The target is a BetI-type transcriptional repressor C-terminal domain-containing protein.

Target sequence: MLSRQVPARERLDAFVDLYLPDGHRDPRWTLWLEVWNRSTTADDETRVRQRELELAWHRDLVALLAEGISRGEFRAVDADRFAVRTRALLDGFGTYLVVGLPGIDREQVLGHVGEHLDTSLLPASSI

Starting antibody Fv, with the heavy and light chains each numbered sequentially: VH: EVQLQQSGTVLARPGTSVKMSCKASGYTLKFYAMHWVKQRPGQGLEWIGSIYPLEGDINYKQKFKGKAKLTAVTSASTAYMEVNSLTNEDSAVYYCTRKYFAGMLDYWGQGTLVTVSA VL: DIQMTQTTSSLSASLGDRVTIGCRASQDVLFMLNWYQQKPDGAVRLLIYYILILQSGVPSRFSGSGSGTHFSLTISNLEQEDIGTYFCHQLLSSTATFGSGTKLEIK

Backbone model:
């Protein structure tokens, strides 16, 4: 991790990079998709594990957003609601990458996510 | 750079309390949970609890409820742990460590040695 | 709480050896399983997170594997600096849990 205070936007990039799969058949995401696949028929134990993991990611993203907002680096958005929407976007693109959809690669996904973050979070004065 | 600087060695008498500090630099304490870990001589790492200042969330391992008290002063970038009613079993090194993304405890303090003796 | 078990408390090996340290969880921790190294002087550092991803600055001779409830840390080509105690750790539940540790010594 960086040894100095890092701009909140760069920390958000690091979060996105950690969240997304490396690409087709990423082992972590393959396991995660198996959890999702079972959730429609899953017992209570499986649903608890899924909820715990989703909550952990959600809390990490909320904390990152709240820090950026408090430092004036991001617009004053509702961090919890923004995190819900951003994670849905990341889950969608992550799924595309891990299943290997033709015509979609990691560079394109990072570009899409980056544009969303820039247009939604950056203060008007930096546009 | 992220650093966790812990307070110095404590020599304490049984039945008293000790309050130790963990000063964070290189990041904003408010937005990341601080975890505390105990290690008795020759033994492994034992989780005590955590404090997350942003949400005011404090969690303890059951055996430490009422024994340890976690606080944080975000304006001073410092987390604290107080251990009360000291006995010889409280003689240990106590670590603070920052929780980062993905459950990582990515930076550790140097430890505070507490020795309890009559 | 999720209990973490490391059945091997100590392990002796020679320089250059390949060493494997095991860890079991009482419940599925998905991929939220990390490994820590404690040096003889007491310093602790994160080695591996998400079962298999190396922390920055950790040599590539370290690797992790496993899934669900069974996990392994492997050190290939053992070096003198690898002396220490290795802990597995989970933070999927609301409380963190460390394994009991495996002390690695060089013969």
């Amino acid at each position: 991790m960086l040894s100095r205070q890092v701009p909140a936007r760069e920390r958000l990039d690091a979060f996105v990079d950690l969240y997304l799969p490396d690409g087709h058949r990423d082992p972590r995401w393959t396991l995660w998709l198996e959890v999702w696949n079972r959730s429609t028929t899953a017992d209570d134990e499986t649903r608890v594990r899924q909820r715990e993991l989703e909550l952990a990611w959600h809390r990490d993203l909320v904390a990152l957003l709240a820090e950026g907002i408090s430092r004036g680096e991001f617009r004053a958005v509702d961090a919890d609601r923004f995190a819900v929407r951003t994670r849905a976007l990341l889950d969608g693109f992550g799924t595309y990458l891990v299943v290997g959809l033709p015509g979609i690669d990691r560079e394109q996904v990072l570009g899409h996510v980056g544009e969303h973050l820039d247009t939604s979070l950056l203060p008007a004065s930096s546009i | 750079e992220v650093q966790l600087q812990q307070s110095g060695t404590v020599l304490a008498r049984p039945g008293t309390s000790v309050k130790m500090s963990c000063k964070a630099s290189g990041y904003t304490l408010k937005f990341y949970a601080m975890h505390w870990v105990k290690q008795r001589p020759g033994q492994g790492l034992e989780w005590i609890g955590s404090i997350y200042p942003l949400e005011g969330d404090i969690n303890y391992k059951q055996k430490f409820k009422g024994k340890a008290k976690l606080t944080a002063v975000t304006s001073a970038s410092t987390a604290y742990m107080e251990v009360n009613s000291l006995t010889n079993e409280d003689s240990a090194v106590y670590y603070c460590t920052r929780k980062y993304f993905a459950g990582m405890l990515d930076y550790w303090g140097q430890g505070t040695l507490v020795t309890v003796s009559a | 709480d999720i209990q973490m078990t490391q059945t091997t408390s100590s392990l002796s090996a020679s320089l250059g050896d390949r060493v494997t340290i095991g860890c079991r969880a009482s419940q599925d921790v998905l991929f939220m399983l990390n490994w820590y190294q404690q040096k003889p002087d007491g310093a602790v550092r994160l080695l591996i997170y998400y079962i298999l991803i190396l922390q920055s600055g950790v040599p590539s001779r370290f690797s992790g594997s496993g899934s669900g409830t069974h996990f392994s840390l492997t050190i290939s080509n053992l070096e003198q600096e690898d002396i220490g105690t290795y802990f597995c750790h989970q933070l999927l539940s609301s409380t963190a849990t460390f394994g009991s540790g495996t002390k690695l010594e060089i013969k």

All structures and outcomes described here are computed predictions, and none rests on a binding measurement.

## Step 1: Heavy 31 and 99, light 94

Heavy F31L and K99N with light S94G give a poorer predicted binder than the starting design, which remains the running best. In that design heavy Phe31 rests against target Glu67, heavy Lys99 forms a salt bridge with target Asp60, and light Ser94 has no stable partner. Losing the charge pair is a plausible cost, but the variant cannot be placed reliably on the target.

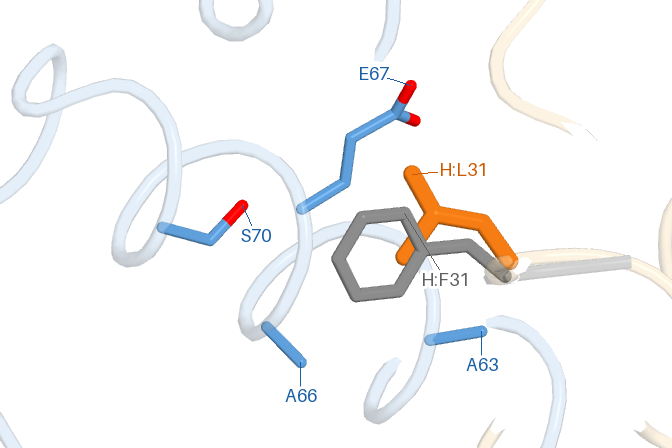
Heavy F31L overlaid on the earlier pose, with the old side chain gray, the new one orange, and target Ala63, Ala66, Glu67 and Ser70 blue. These views use one predicted model apiece and draw its polar contacts as dashes; a bond that most other predictions lack is treated as absent in the text.

## Step 2: Heavy 52, light 28 and 31

Heavy Y52V with light D28Y and F31D comes out far behind in the prediction. Heavy Tyr52 and light Asp28 only graze the target, whereas light Phe31 lies against target Arg28, Leu31, Trp32 and Leu53. A carboxylate probably suits this largely nonpolar patch poorly, although the variant's binding geometry is uncertain.

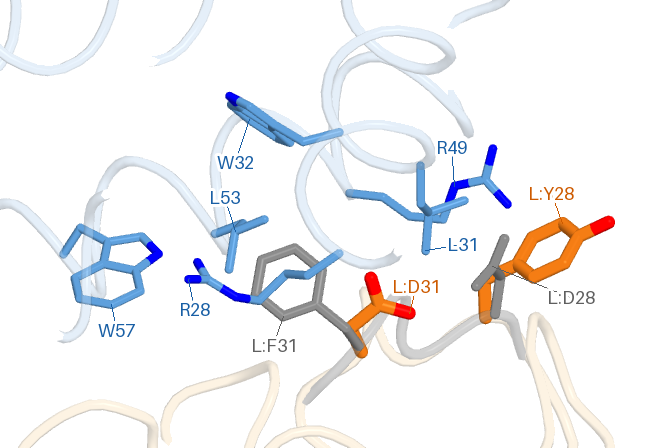
Light F31D and D28Y overlaid on the earlier pose, near target Arg28, Trp32, Arg49 and Leu53.

## Step 3: Heavy 52, light 30 and 92

The combination of heavy Y52R, light L30R and light L92N is computed to be strongly unfavorable. Both original leucines cover target Leu53, and light Leu30 also meets target Arg49. No dependable pose emerges, but the swaps may strip away nonpolar contact while bringing positive charges toward target Arg49 and Arg59.

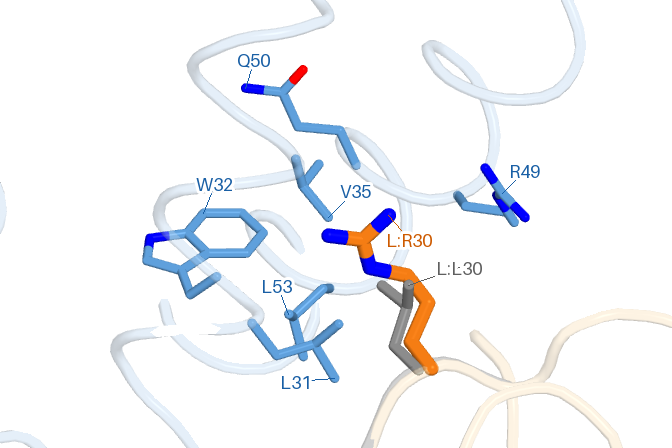
Light L30R overlaid on the earlier pose, near target Val35, Arg49, Gln50 and Leu53.

## Step 4: Heavy 101, light 32 and 50

Heavy F101H with light M32L and Y50W performs about as well as the running best in silico and is not kept. Heavy His101 retains the phenylalanine's contacts with target Phe15, Asp60 and Leu64, reaches Leu18, and hydrogen bonds to Asp60. Light Leu32 still meets target Leu53, and light Trp50 still meets target Leu18, Arg28 and Trp57. Preserved packing may explain the tolerance.

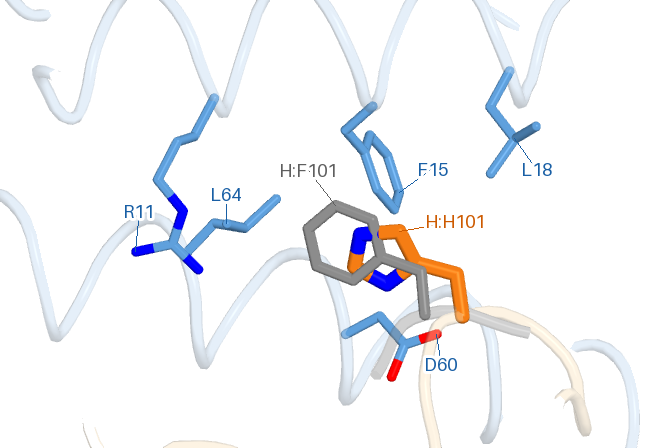
Heavy F101H among target Phe15, Leu18, Asp60 and Leu64.

## Step 5: Heavy 32 and 106, light 28

With heavy Y32H and D106T and light D28L, the design underperforms badly in silico. Heavy Tyr32 originally leans on target Arg11 and hydrogen bonds to it, while the other replaced residues make little or no contact. The shorter histidine might miss that bond, but without a trustworthy pose the contacts do not explain so large a drop.

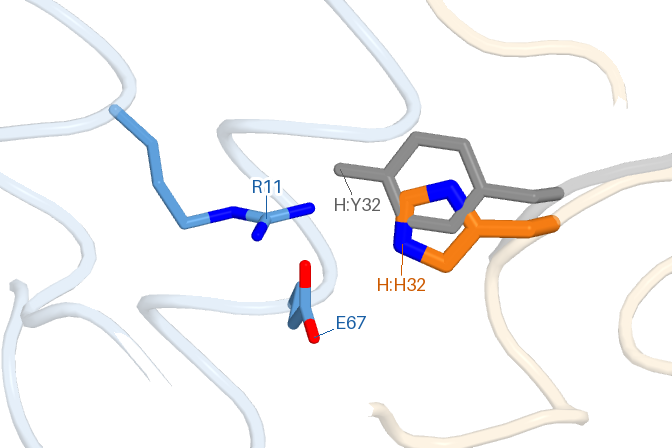
Heavy Y32H overlaid on the earlier pose, near target Arg11 and Glu67.

## Step 6: Heavy 52, light 30 and 92 revisited

Heavy Y52S with light L30V and L92G is expected to reduce affinity. Light Val30 meets target Val35 instead of Arg49 and Leu53, and light Gly92 gives up target Leu53 and merely brushes Glu52. Heavy position 52 stays peripheral. Uncovering target Leu53 seems to outweigh gains such as a hydrogen bond from light Tyr50 to target Trp57.

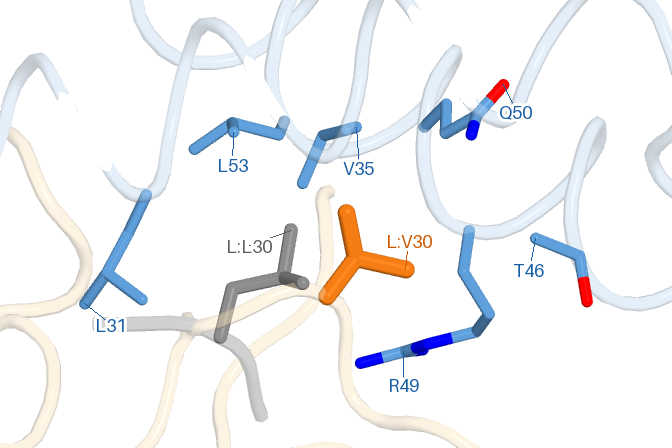
Light L30V beside target Val35, Arg49 and Leu53.

## Step 7: Light 28, 93 and 94

Light D28N, S93K and S94R leave the prediction essentially unchanged, so the starting design stays. Light Asn28 gains a backbone hydrogen bond with target Arg49, and light Lys93 forms a salt bridge with target Glu52. However, that lysine also sits near target Arg49, and light Arg94 near target Arg59, so repulsion may cancel the gains.

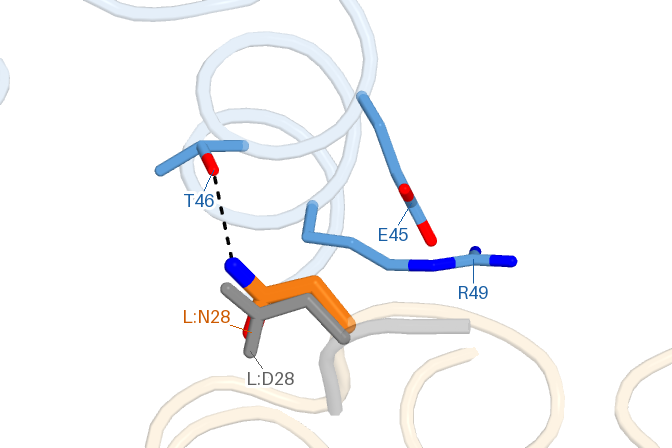
Light D28N beside target Glu45, Thr46 and Arg49.

## Step 8: Heavy 54 and 107, light 53

Heavy L54F and Y107W with light I53R give a better predicted binder, which becomes the running best. Where heavy Leu54 meets only target Ala63, the broader phenyl ring spreads across Val62, Ala63 and Ala66 on the helix surface. Light Arg53, unlike the isoleucine, reaches the target and pairs with its Asp22 and Asp26, despite lying near its Arg28.

Heavy Glu55 also gains a salt bridge with target Arg59, while heavy Trp107 makes no lasting contact. Both packing and charge pairing may contribute, and their shares cannot be separated.

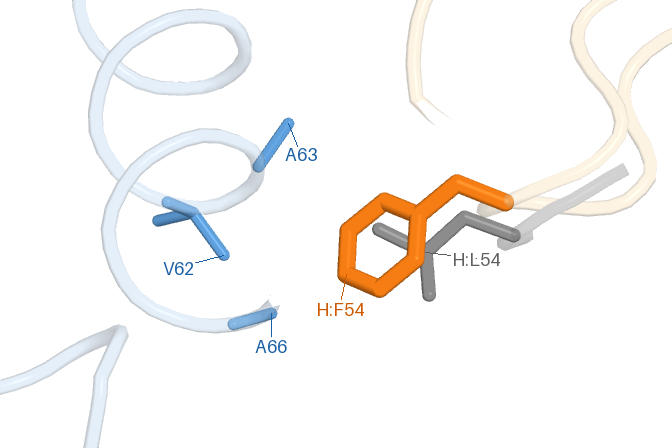
Heavy L54F against target Val62, Ala63 and Ala66.

## Step 9: Heavy 100, light 31 and 53

Heavy Y100T with light F31N and R53S comes out behind the new running best in the prediction. Light Asn31 keeps target Arg28 but loses the ring's contacts with target Trp32 and Leu53. Light Ser53 abandons the salt bridges, and heavy Thr100 loses only glancing contacts, making the light-chain swaps the likelier causes.

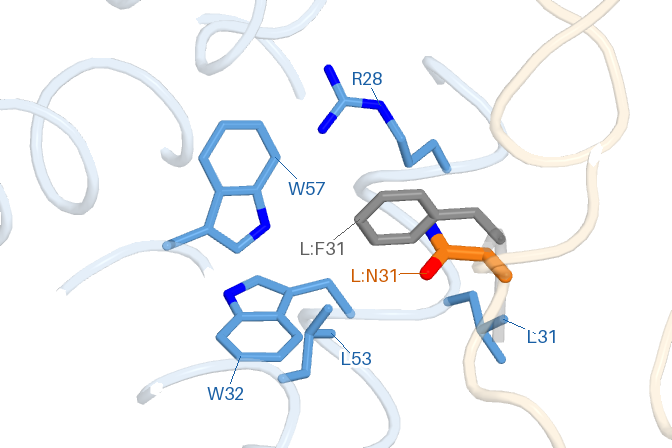
Light F31N beside target Arg28, Trp32 and Leu53.

## Step 10: Heavy 54 and 99, light 92

Heavy F54D and K99E with light L92I are expected to reduce affinity sharply. The variant's placement is unresolved, so only the old contacts offer clues. Heavy Glu99 would face target Asp60 with a like charge, and heavy Asp54 would put a carboxylate on the nonpolar patch around target Ala63. Whether light Ile92 preserves leucine's fit against target Arg49 and Leu53 is unknown.

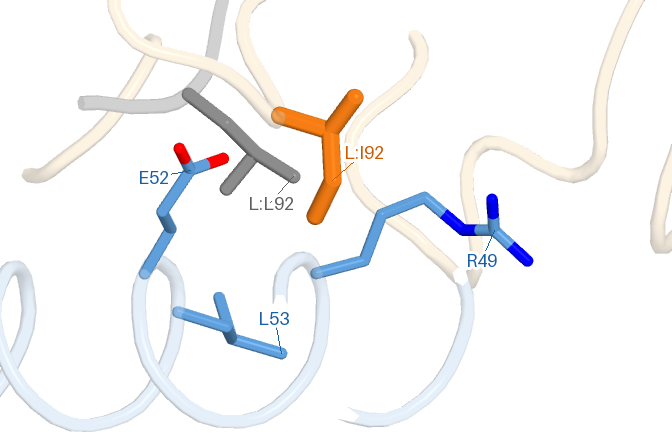
Light L92I with target Arg49, Glu52 and Leu53.

## Step 11: Heavy 32, light 30 and 31

Together, heavy Y32R and light L30M and F31I are computed to be unfavorable. Heavy Arg32 replaces a hydrogen bond to target Arg11 with a neighboring positive charge. Light Ile31 holds target Arg28 but loses Trp32 and Leu53, suggesting that nonpolar character alone may not replace the ring. Light Met30 adds target Val35 and Gln50 to its contacts without rescuing the combination.

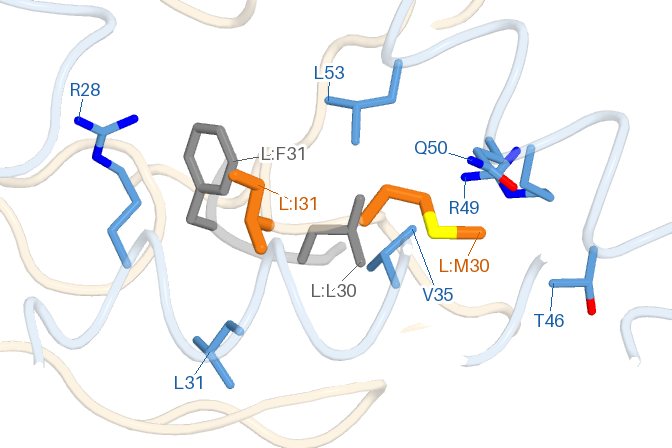
Light L30M and F31I near target Arg28, Val35, Arg49, Gln50 and Leu53.

## Step 12: Heavy 31, 57 and 100

With heavy F31Y, D57E and Y100F, the design outperforms the running best in silico, and all these swaps are carried forward. Heavy Tyr31 keeps its ring against target Ala63, Ala66 and Glu67 and adds a hydrogen bond to Ser70. Heavy Glu57 preserves the aspartate's salt bridge to target Arg59, and heavy Phe100 remains marginal.

The added bond is a plausible benefit, but other contacts shift too. Heavy Phe101 gains packing on target Asp60, light Phe31 exchanges target Leu53 for Pro27, and heavy Tyr32 loses its hydrogen bond to target Arg11, which therefore appears dispensable.

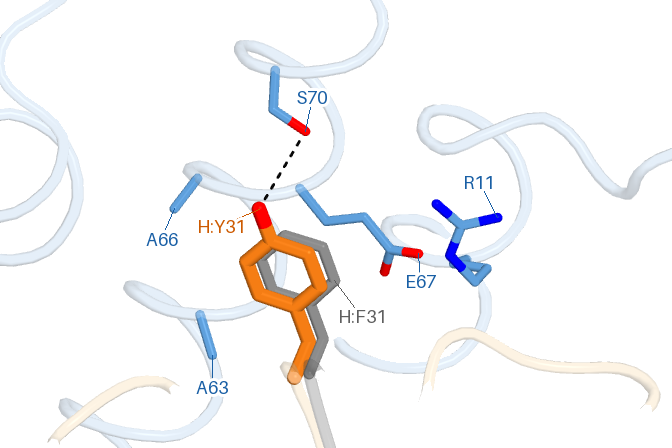
Heavy F31Y beside target Ala63, Ala66, Glu67 and Ser70.

## Step 13: Heavy 28, 32 and 52

Heavy T28N, Y32Q and Y52F come out roughly level in the prediction and are not adopted. Heavy Asn28 loses threonine's hydrogen bond to target Glu67, and heavy Gln32 gives up already faint contacts. Heavy Phe52 settles against target Ala63, which may offset these losses.

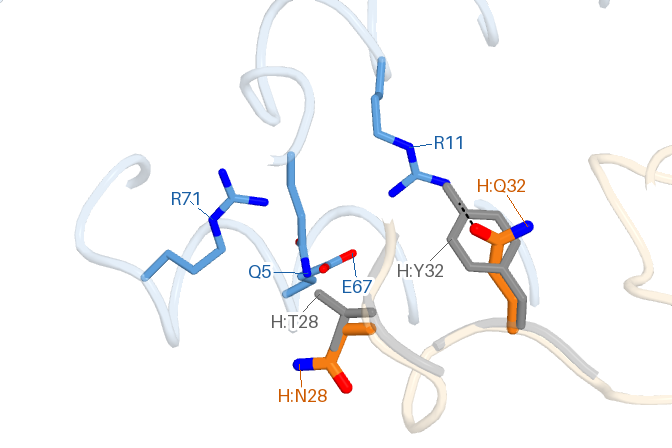
Heavy T28N and Y32Q near target Gln5, Arg11, Glu67 and Arg71.

## Step 14: Heavy 31, light 30 and 53

Heavy Y31W with light L30N and R53S yields a poorer predicted binder. Heavy Trp31 still lies on the helix but loses target Ala63 and the hydrogen bond to Ser70. Light Asn30 only skims the surface where leucine packs against target Arg49 and Gln50, and light Ser53 drops the salt bridge to target Asp22. Any of these losses could matter.

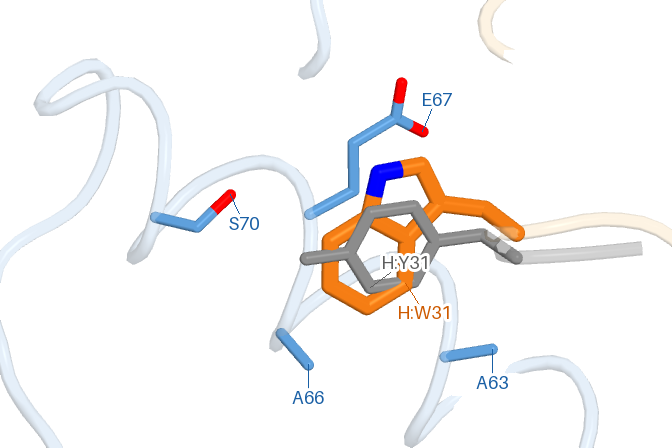
Heavy Y31W beside target Ala63, Ala66, Glu67 and Ser70.

## Step 15: Heavy 54 and 101, light 28

Heavy F54I and F101W with light D28T are computed to be about neutral, leaving the running best in place. Heavy Ile54 retains only a faint touch on target Ala63 and Ala66. The larger heavy Trp101 keeps the phenylalanine's partners and adds target Ala14, while light Thr28 trades a backbone hydrogen bond with target Arg49 for packing. Gains and losses may balance.

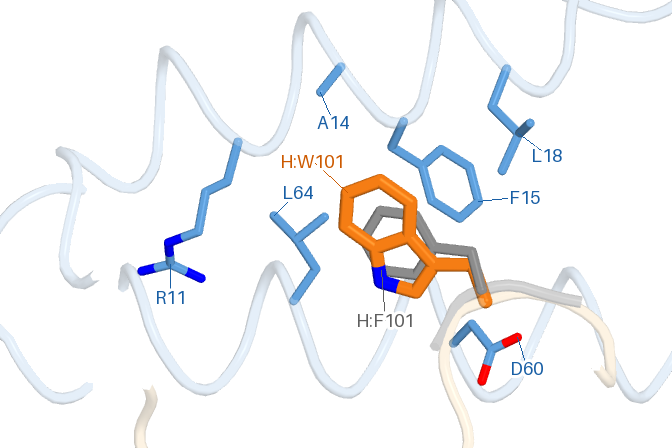
Heavy F101W among target Ala14, Phe15, Leu18, Asp60 and Leu64.

## Step 16: Heavy 54 and 55, light 92

A variant carrying heavy F54A and E55Q and light L92F falls far behind in the prediction. Heavy Ala54 no longer reaches target Val62, Ala63 or Ala66, and neutral heavy Gln55 loses the salt bridge to target Arg59. Light Phe92 keeps leucine's partners, so the adjacent heavy-chain losses are the more likely explanation.

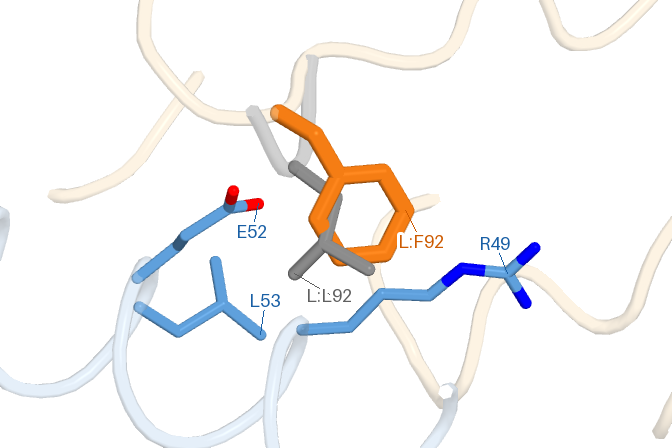
Light L92F beside target Arg49, Glu52 and Leu53.

## Step 17: Heavy 101, light 30 and 53

Heavy F101L with light L30Q and R53N underperforms in silico. Heavy Leu101 touches the same target residues as phenylalanine. Light Gln30 makes only loose contacts, light Asn53 loses the charge pair with target Asp22, and light Tyr50 slips off target Arg28. The contacts point toward the light chain, though a cost from the smaller leucine cannot be excluded.

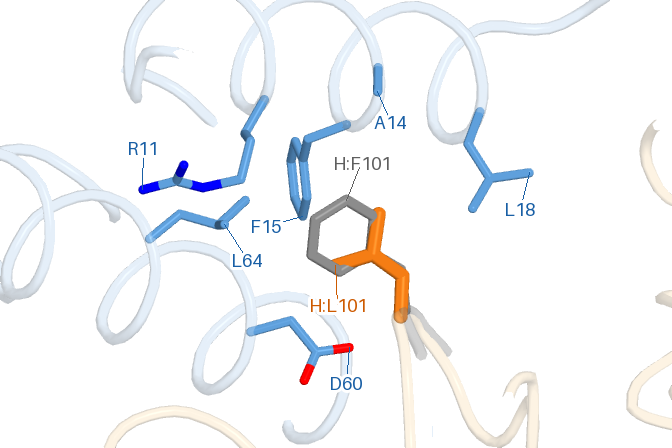
Heavy F101L among target Phe15, Leu18, Asp60 and Leu64.

## What the predictions favor

The overall best is the design from step 12, a far better predicted binder than the start. It carries heavy F31Y, L54F, D57E, Y100F and Y107W, together with light I53R.

Final sequences: VH: EVQLQQSGTVLARPGTSVKMSCKASGYTLKYYAMHWVKQRPGQGLEWIGSIYPFEGEINYKQKFKGKAKLTAVTSASTAYMEVNSLTNEDSAVYYCTRKFFAGMLDWWGQGTLVTVSA VL: DIQMTQTTSSLSASLGDRVTIGCRASQDVLFMLNWYQQKPDGAVRLLIYYILRLQSGVPSRFSGSGSGTHFSLTISNLEQEDIGTYFCHQLLSSTATFGSGTKLEIK

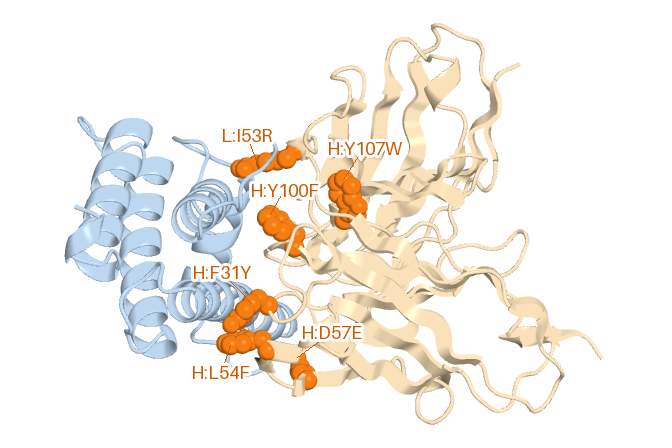
The whole final complex, with the target pale blue, the binder pale orange and the side chains that differ from the start as orange spheres.

Because the swaps come in groups, each positional preference is an inference. On the heavy chain, the predictions favor broad rings along the target helix from Val62 to Ser70: phenylalanine at position 54, and tyrosine, with its hydrogen-bonding hydroxyl, at 31. Heavy 101 suits an aromatic side chain against target Phe15, Leu18 and Leu64, with histidine and tryptophan apparently tolerated. On the light chain, they favor rings at 31 and 50 near target Arg28, and sizable nonpolar residues at 30, 32 and 92 around target Arg49 and Leu53.

Complementary charges surround this packing. Heavy Lys99 pairs with target Asp60, heavy Glu55 and Glu57 with target Arg59, and light Arg53 with target Asp22. The predictions disfavor combinations that break these pairs or put small or charged side chains on the nonpolar patches, and they show no benefit from adding positive charge beside target Arg11, Arg49 or Arg59.